Mutating a nanobody against ribosomal protein S18-alanine N-acetyltransferase

Target, from Limosilactobacillus: MPYVGTETMRFAPRTVLIGHSMIIIRQATAGLIPSMVAIEKAIYGFVPWDNNAFEVELRHKRRLYLVAQDKENGQVLGFAGLSINDYEADSHVTNIGVLPSFQRQGLGSKLFDILMMVSRKCGMKTMSLEVRRSNIEAQSLYERLGFMKTRLRRHYYVDNGEDAYEMSLVLRGEQENHDGRQINSGI

Starting nanobody, numbered sequentially along the chain: EVQLVESGGGLVQAGGFLRLSCELRGSTFDKAYIAWFRQAPGKEREFVAGMSTTAHYAEFVKGRFTISRDNAKSTVYLQMSSLKPEDTAIYFCARAEHAGYPQRESFYDYWGRGTQVTVSS

Co-folded model of the target and the binder:
């Protein structure tokens, strides 16, 4: 049976070391929305999600938004969001952004690790996302995390008509294939 | 109960015009993001156009289709011109609470049943 949940998603804060910075990862609050919008502007040059979009998303009980903040100065360095589809047992990465000046230091990978953990705890079978065909770095990151390309969507992005790869991660299969012993365990 | 009711589909010759309508019932309209998707037989559903206060268009329809809204009627219109046989599809209306990524189907919480558009050569 797919996971069927009606509970509001919750996440206890975690502290991690990224580069030389102690980073606290916590559930986003409405007060941090301006910082998340600013990160989108810094990454894209435009704002795909305005304040209203984040407000709607933060209130949705089957969606979870995390922010990564520098523990010493409170600067928001990144954020990520997840949407749980209980019917299909799929969790979808709705949005992820890391401040350009802080990219390539492992924060994005850490945010994904946490989203994968949450997805497994919610009983999801798969995790899914879309990525621009031109974003080779993000594609490589997702492949290292175990995502596989499942489909090419032509003219997916409205801003420039760019194609997207749909990518998927099998969460149950990953647990069963973690160290390969399932396949070679003498069965 | 939230409903989206499409109308205005039909058969038209290439180069012709159609106007599709999508009425939102049972929910607040004025901030809703309403989009049109289409699906041809054997093909994947694809974003066509959408709007709240700002309009978005797929590249393949820019210059040919115009989206507009009438808040008094809780209705979004898709004016289709210069129609081509490859525009033949079922056109679906969909609603989301915001315009974060308009082409991402999982952001739409309500879908209409669709209206057929057939463009003959």
């Amino acid at each position: 049976m797919p996971y069927v949940g009606t509970e509001t998603m919750r996440f206890a804060p975690r502290t991690v070391l990224i580069g030389h910075s102690m980073i606290i990862i916590r559930q986003a609050t409405a007060g941090l929305i301006p910082s998340m919008v600013a990160i989108e502007k810094a990454i894209y040059g435009f704002v795909p999600w305005d304040n209203n979009a984040f407000e709607v998303e933060l209130r949705h009980k089957r969606r979870l938004y995390l922010v990564a903040q520098d523990k010493e100065n409170g600067q928001v360095l990144g954020f990520a969001g997840l949407s749980i589809n209980d019917y299909e047992a799929d969790s979808h990465v709705t949005n992820i952004g890391v401040l350009p000046s802080f990219q390539r230091q492992g924060l994005g990978s850490k945010l994904f690790d946490i989203l994968m953990m949450v997805s497994r705890k919610c009983g999801m079978k798969t995790m899914s996302l879309e990525v621009r065909r031109s974003n080779i770095e993000a594609q490589s990151l997702y492949e290292r995390l175990g995502f596989m390309k499942t489909r090419l969507r032509r003219h997916y992005y409205v801003d420039n008509g760019e194609d997207a790869y749909e990518m998927s991660l099998v969460l149950r299969g990953e647990q069963e294939n973690h160290d390969g012993r399932q396949i070679n365990s003498g069965i | 109960e939230v409903q989206l009711v499409e109308s205005g589909g039909g058969l038209v010759q290439a180069g012709g015009f159609l106007r599709l309508s999508c009425e939102l019932r049972g929910s607040t309209f004025d901030k809703a993001y309403i989009a049109w998707f289409r699906q041809a037989p054997g093909k994947e559903r694809e974003f066509v156009a959408g709007m709240s206060t700002t309009a978005h268009y797929a590249e393949f329809v820019k210059g040919r289709f115009t989206i507009s809204r009438d808040n008094a009627k809780s209705t979004v219109y898709l004016q289709m011109s210069s129609l081509k046989p490859e525009d033949t599809a079922i056109y679906f209306c969909a609603r989301a609470e915001h315009a974060g990524y308009p082409q991402r189907e999982s952001f739409y919480d309500y879908w209409g049943r669709g209206t057929q558009v057939t463009v003959s050569s």

Every structure and every effect on binding described here was a computer prediction, not a measurement.

1. With Glu59→Gln in CDR2 and Ser106→Tyr in CDR3, the nanobody was predicted to grip the target about as well as the starting design. Gln59 settled against target Asn160 and Gly161, which the glutamate had only grazed, and Tyr106 reached target His92 and Thr94. However, binder Gly100 and Gln103 lost their hydrogen bonds to target Trp49 and Tyr156, perhaps cancelling the gains. The starting sequence remained the working design.

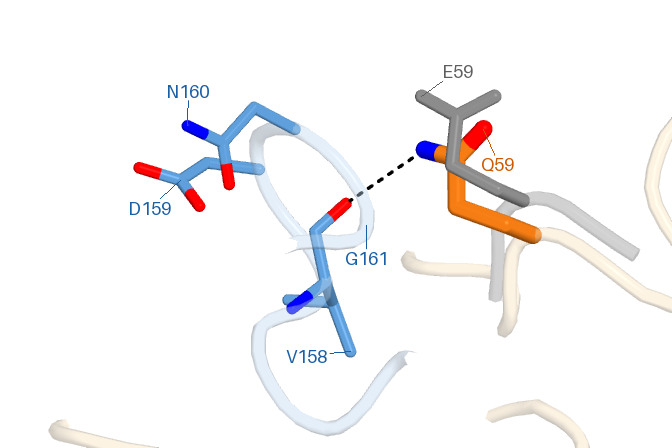
Glu59→Gln near target Val158, Asp159, Asn160 and Gly161, with the old side chain gray, the new one orange and the target's residues blue. The close-ups each come from a single predicted structure, whose polar contacts are dashed; the text counts only contacts that most of the models share.

2. Modeling suggested that Gly100→Tyr and Arg104→Asn, both in CDR3, greatly loosened binding. The variant could not be placed reliably on the target. Gly100 had made a backbone hydrogen bond to target Trp49, and Arg104 a salt bridge with target Glu130. Either added bulk or lost charge could have been responsible, and neither mutation was kept.

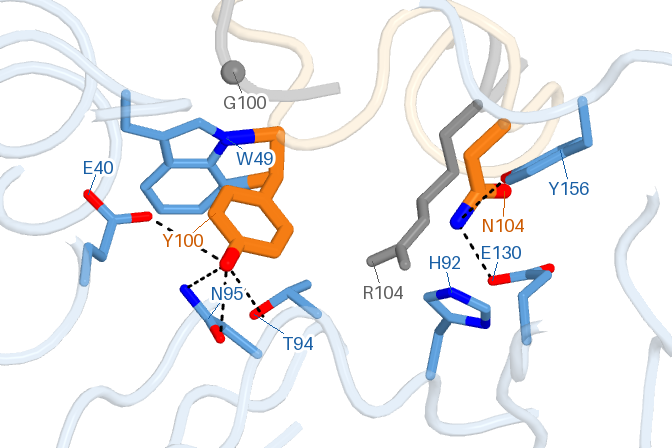
Arg104→Asn and Gly100→Tyr, with target residues including Trp49, His92 and Glu130.

3. For Gln103→Glu and Phe107→Leu in CDR3, predicted affinity improved over the working design. Glu103 still lay along the target's Tyr156–Val158 loop, though without the glutamine's hydrogen bond. Leu107 gave up the phenylalanine's contacts with target Trp49 and Thr94, and binder Gly100 lost its bond to Trp49. These losses do not explain the gain, and neither mutation could be credited alone. The pair entered the working design.

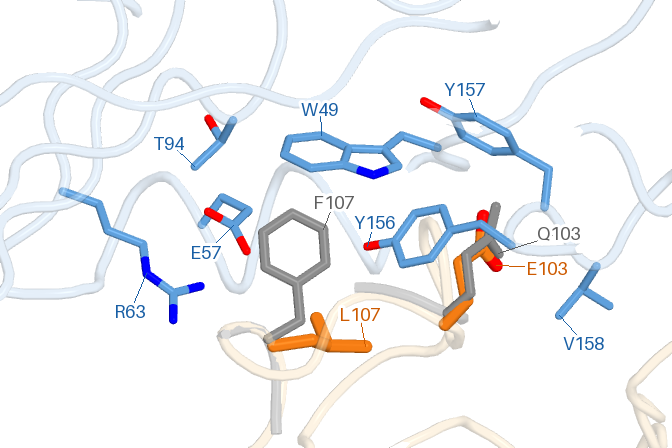
Gln103→Glu and Phe107→Leu, with target Trp49, Thr94 and Tyr156–Val158 among the residues shown.

4. With Glu103→Trp, the nanobody was expected to grip the target far worse. No dependable binding arrangement emerged. Target Tyr156, Tyr157 and Val158 might look like good partners for an indole ring, but the site may have lacked room for it or needed a polar group. Glu103 stayed.

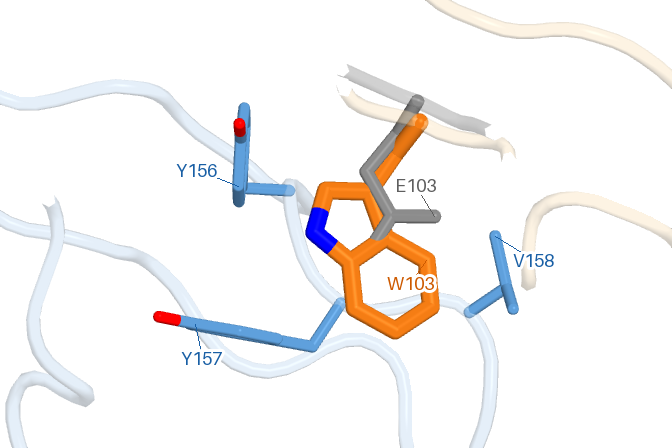
Glu103→Trp beside target Tyr156, Tyr157 and Val158.

5. The model indicated that Glu103→Leu also loosened binding sharply, and it again left the nanobody's placement uncertain. Leucine is much smaller than tryptophan, so bulk alone was an unlikely explanation for both results. More probably, this position beside the target's Tyr156–Val158 loop suited a flexible side chain with a polar tip. The glutamate was retained.

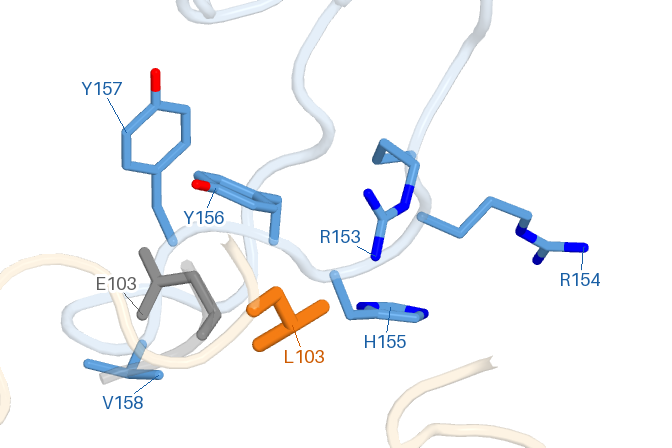
Glu103→Leu beside the target segment from Arg153 to Val158.

6. For Ser106→Tyr on its own, computed affinity rose greatly over the working design. The serine had hardly reached target Arg63 and His92, whereas the tyrosine rested against both and against Thr94, and its backbone hydrogen-bonded to Arg63. Binder Asp109 also gained a salt bridge with Arg63, and binder Glu103 a backbone hydrogen bond to target Tyr156. The ring probably filled vacant space over the target's strands. It may have done less in variant 1 because binder Phe107 already occupied the area around Thr94, although that variant also differed at positions 59 and 103. Tyr106 was carried forward.

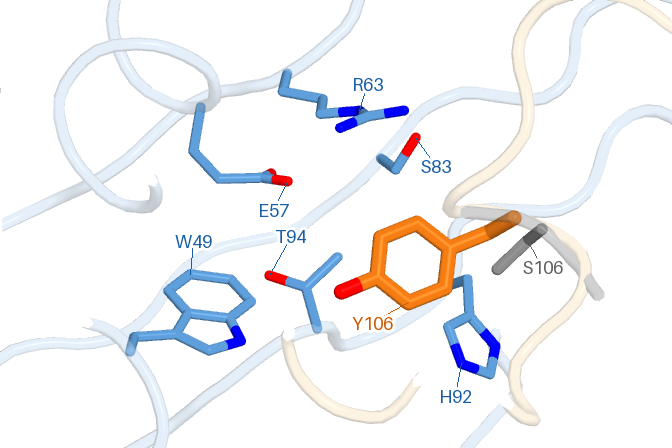
Ser106→Tyr, with target residues including Arg63, His92 and Thr94.

7. With Tyr101→Gly in CDR3, the predicted grip was far worse. The tyrosine had nestled against target Pro48, Trp49 and Tyr157, while glycine made no lasting contact. Binder His56, Glu59 and Glu103 also lost interactions with the target's His155–Val158 stretch. Removing the ring probably both emptied a hydrophobic patch and made CDR3 floppier. Tyr101 stayed.

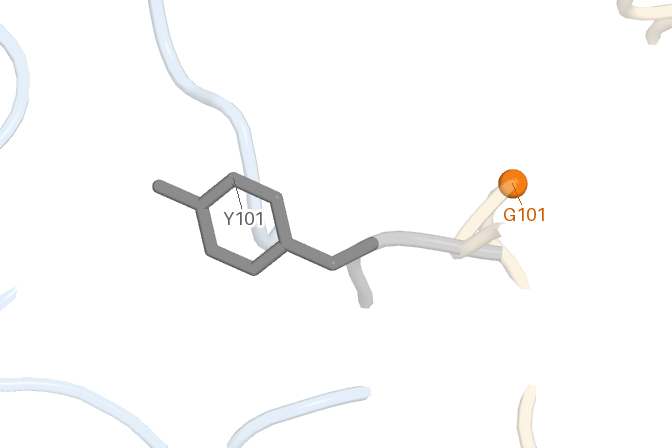
Tyr101→Gly, with the old binder laid onto the new pose and no target residue close enough to be drawn.

8. The modeled complex suggested that Glu97→Val and Leu107→Lys in CDR3 loosened binding considerably. Val97 touched target Val56 as the glutamate had, and Lys107, like the leucine, only skimmed target Glu57 and Arg63. Binder Asp109, however, lost its salt bridge with Arg63. Removing an acid and adding a base may have been unfavorable near that arginine. The pair was discarded.

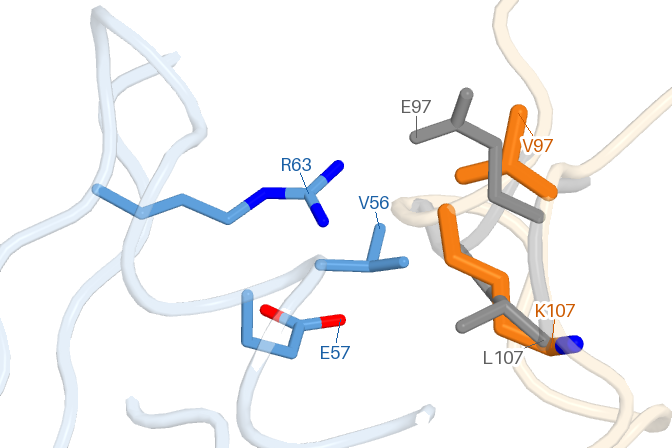
Glu97→Val and Leu107→Lys near target Val56, Glu57 and Arg63.

9. For Glu97→Asp, Gly100→Ala and Arg104→Gln, predicted affinity fell far below that of the working design. Asp97 kept the contact with target Val56, and Ala100 sat more closely against target Trp49. Gln104 lay against target Tyr156 but lacked the arginine's salt bridge with Glu130 and hydrogen bond to the Thr94 backbone. The missing charge was the likeliest cause, though it was not tested alone. None was kept.

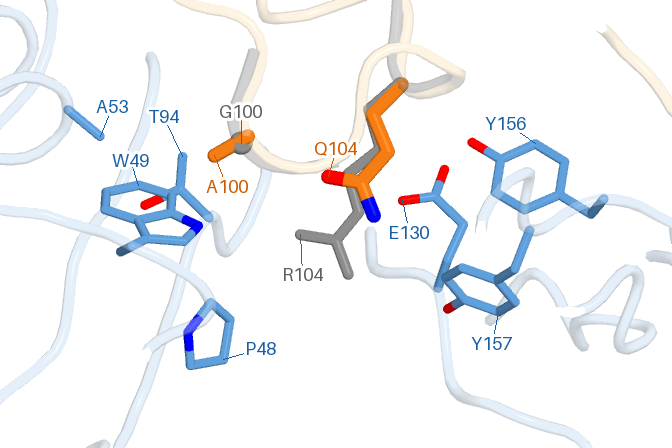
Arg104→Gln and Gly100→Ala, with target residues including Trp49, Thr94, Glu130 and Tyr156.

10. With Glu103→Phe, Tyr106→Phe and Asp109→Ser in CDR3, the nanobody was predicted to hold the target far less well. Phe106 reproduced the tyrosine's contacts, so these did not seem to require the hydroxyl. Phe103 stayed on the target's Tyr156–Val158 loop but lost the backbone hydrogen bond, and Ser109 lost the aspartate's bonds to target His60 and Arg63. Those polar losses may have outweighed the new contacts that binder Arg104 made along target His92–Thr94. The working design was unchanged.

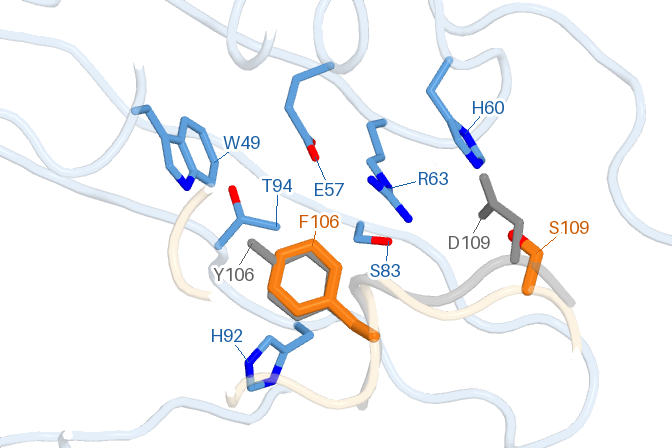
Tyr106→Phe and Asp109→Ser, with target residues including His60, Arg63, His92 and Thr94.

11. Modeling suggested that Glu59→Leu in CDR2 and His98→Phe in CDR3 greatly weakened binding. No convincing complex was found. Glu59 had touched target His155, while His98 had fitted among target Trp49, Ala53, Val56 and Glu57 and hydrogen-bonded to Glu57. Phenylalanine offers a ring but cannot make that bond, a plausible cause even though the leucine may have contributed. Both mutations were dropped.

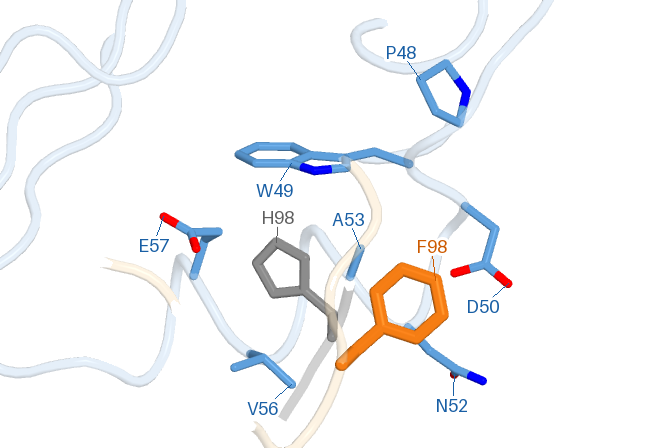
His98→Phe, with target residues including Trp49, Ala53, Val56 and Glu57.

12. For Glu59→Ile, Tyr101→His and Tyr106→Asn, computed affinity was greatly diminished. Ile59 touched target Gly161 instead of His155. His101 hydrogen-bonded to target Trp49 but no longer reached Pro48 or Tyr157, and Asn106 only brushed target Arg63 and His92. The salt bridge from binder Asp109 to Arg63 also disappeared. A new hydrogen bond apparently could not make up for the surface that the tyrosines had covered, and the variant was set aside.

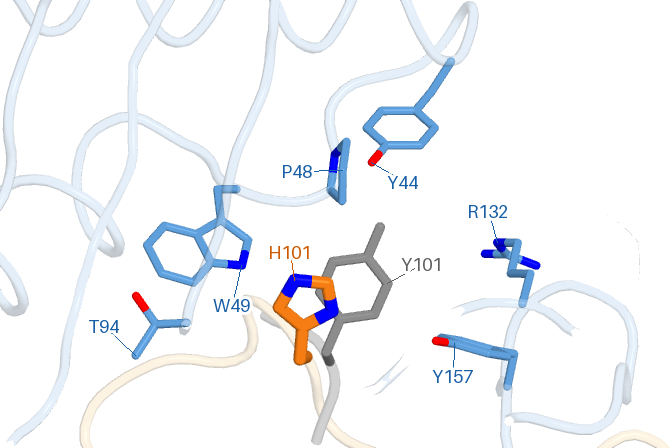
Tyr101→His, with target residues including Pro48, Trp49 and Tyr157.

13. With Arg104→Met and Asp109→Tyr, the expected grip was far worse. The model could not settle on how the variant would bind. Methionine is long and flexible like arginine but cannot form the salt bridge with target Glu130, and tyrosine cannot replace the aspartate's charge pairing with target Arg63. Either loss may have mattered, and both original residues stayed.

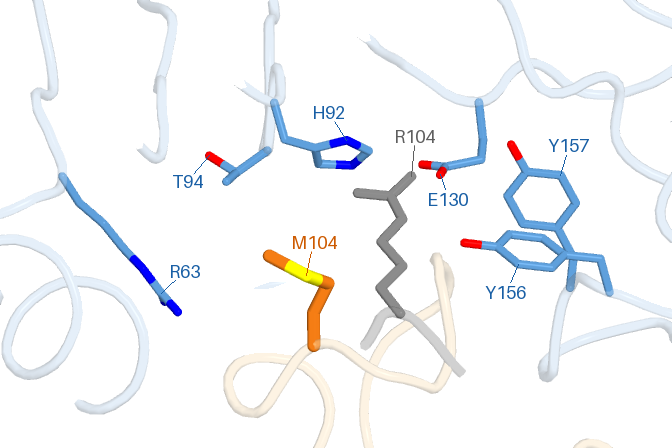
Arg104→Met, with target residues including Thr94, Glu130 and Tyr156.

14. The modeled complex suggested that His98→Val alone loosened binding greatly. Valine still touched target Ala53 and Val56 but lost Trp49 and the hydrogen bond to Glu57. Further along CDR3, Tyr101 lost target Tyr157, and Arg104 its salt bridge with target Glu130. Read alongside variant 11, this implied that histidine positioned the loop by combining a ring with hydrogen bonding. His98 was retained.

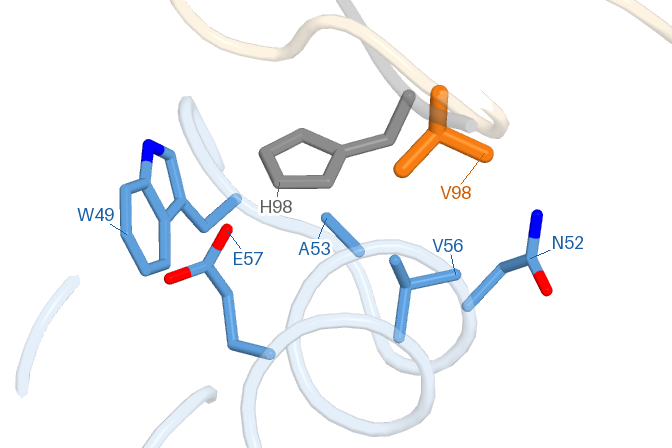
His98→Val near target Trp49, Asn52, Ala53, Val56 and Glu57.

15. For Glu103→Gln and Tyr106→Ser, both returns to starting residues, predicted affinity dropped steeply. Gln103 remained on the target's Tyr156–Val158 loop without the backbone hydrogen bond. Ser106 scarcely reached target Arg63, left His92 and Thr94, and binder Asp109 lost its salt bridge. This largely mirrored variant 6, so the missing ring probably accounted for much of the loss. Neither reversal was kept.

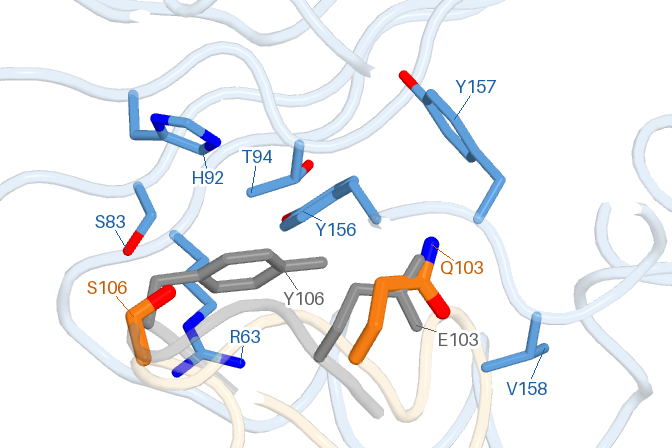
Glu103→Gln and Tyr106→Ser, with target Arg63, His92, Thr94 and Tyr156–Val158 among the residues shown.

16. With Tyr57→Phe and Glu59→Gln in CDR2 and Arg104→Lys in CDR3, the nanobody was predicted to grip the target better. Phe57, like the tyrosine, only grazed target Val158, and Gln59 touched target Gly161 instead of His155. Lys104 preserved the salt bridge with target Glu130, exchanging the arginine's hydrogen bond to Thr94 for contact with Tyr156. Binder Glu103 lost its backbone hydrogen bond. The contacts did not single out a source of the gain, and all three mutations joined the working design.

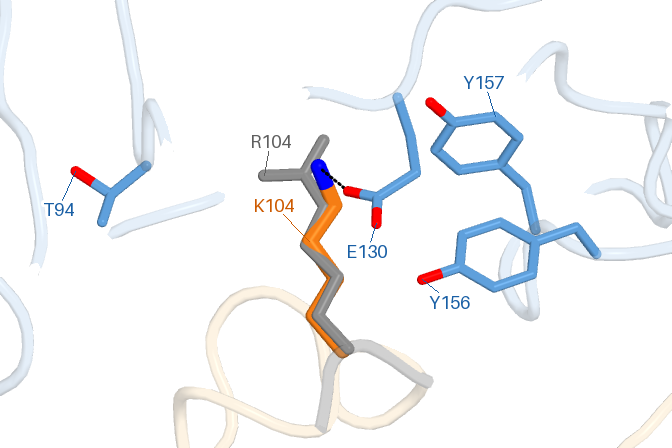
Arg104→Lys near target Thr94, Glu130, Tyr156 and Tyr157.

17. Modeling suggested that Glu103→Phe, this time alone, loosened binding. Phenylalanine met the same target residues, Tyr156, Tyr157 and Val158, and binder Gln59 even gained a hydrogen bond to the Val158 backbone. The contacts therefore did not explain the decline, but it agreed with the other hydrophobic replacements at position 103. Glu103 stayed.

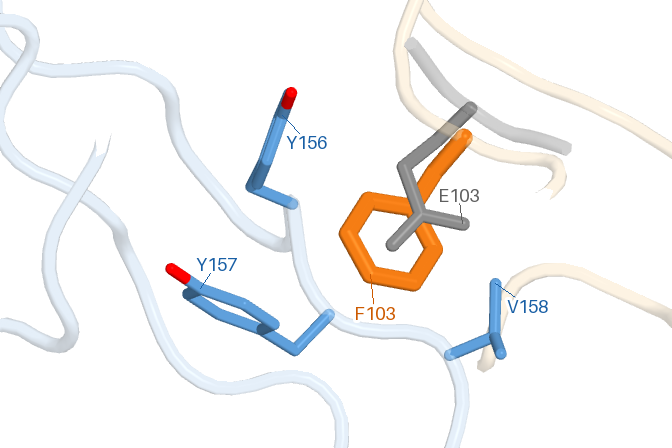
Glu103→Phe beside target Tyr156, Tyr157 and Val158.

The best design overall was variant 16, which carried Tyr57→Phe, Glu59→Gln, Gln103→Glu, Arg104→Lys, Ser106→Tyr and Phe107→Leu. It was predicted to bind far better than the starting nanobody, with a confidently modeled interface.

Final sequence: EVQLVESGGGLVQAGGFLRLSCELRGSTFDKAYIAWFRQAPGKEREFVAGMSTTAHFAQFVKGRFTISRDNAKSTVYLQMSSLKPEDTAIYFCARAEHAGYPEKEYLYDYWGRGTQVTVSS

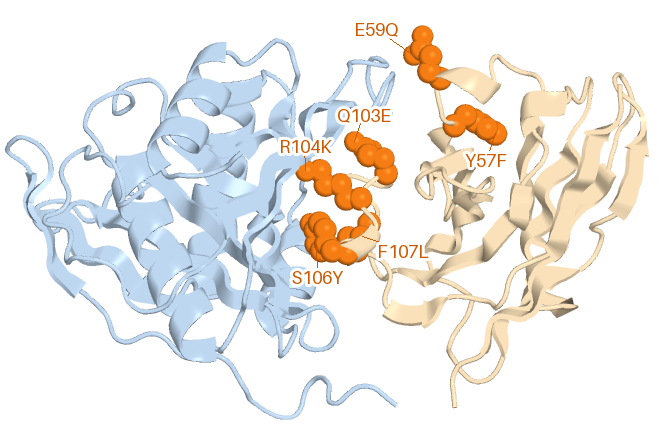
The whole final complex, with the target pale blue, the binder pale orange and the side chains that differ from the start as orange spheres.

For this target, the predictions favored an interface carried mainly by CDR3. Single mutations gave the firmest evidence: histidine at binder position 98 to meet target Trp49 and hydrogen-bond to Glu57, tyrosine at 101 beside target Pro48, glutamate at 103 along target Tyr156–Val158, and tyrosine at 106 over target Arg63, His92 and Thr94. A positive charge at 104, facing target Glu130, also appeared to be favored, although that position was only ever changed together with others.

The evidence was weaker around the edges. In the final model, binder Glu97 paired with target Arg59, binder Gln59 touched target Gly161, and framework residues Glu44, Arg45 and Phe47, which were never varied, met target Arg151, Arg153 and Val158. Binder Asp109 may be worth keeping too, although its salt bridge with target Arg63 was not among the final model's steady contacts.

The predictions argued against replacing His98 with a nonpolar residue, shrinking the rings at 101 or 106, putting a hydrophobic side chain at 103, or removing the charge at 104. They favored a binder that covers the target's surface with rings at a few specific positions and keeps polar and charged groups between them.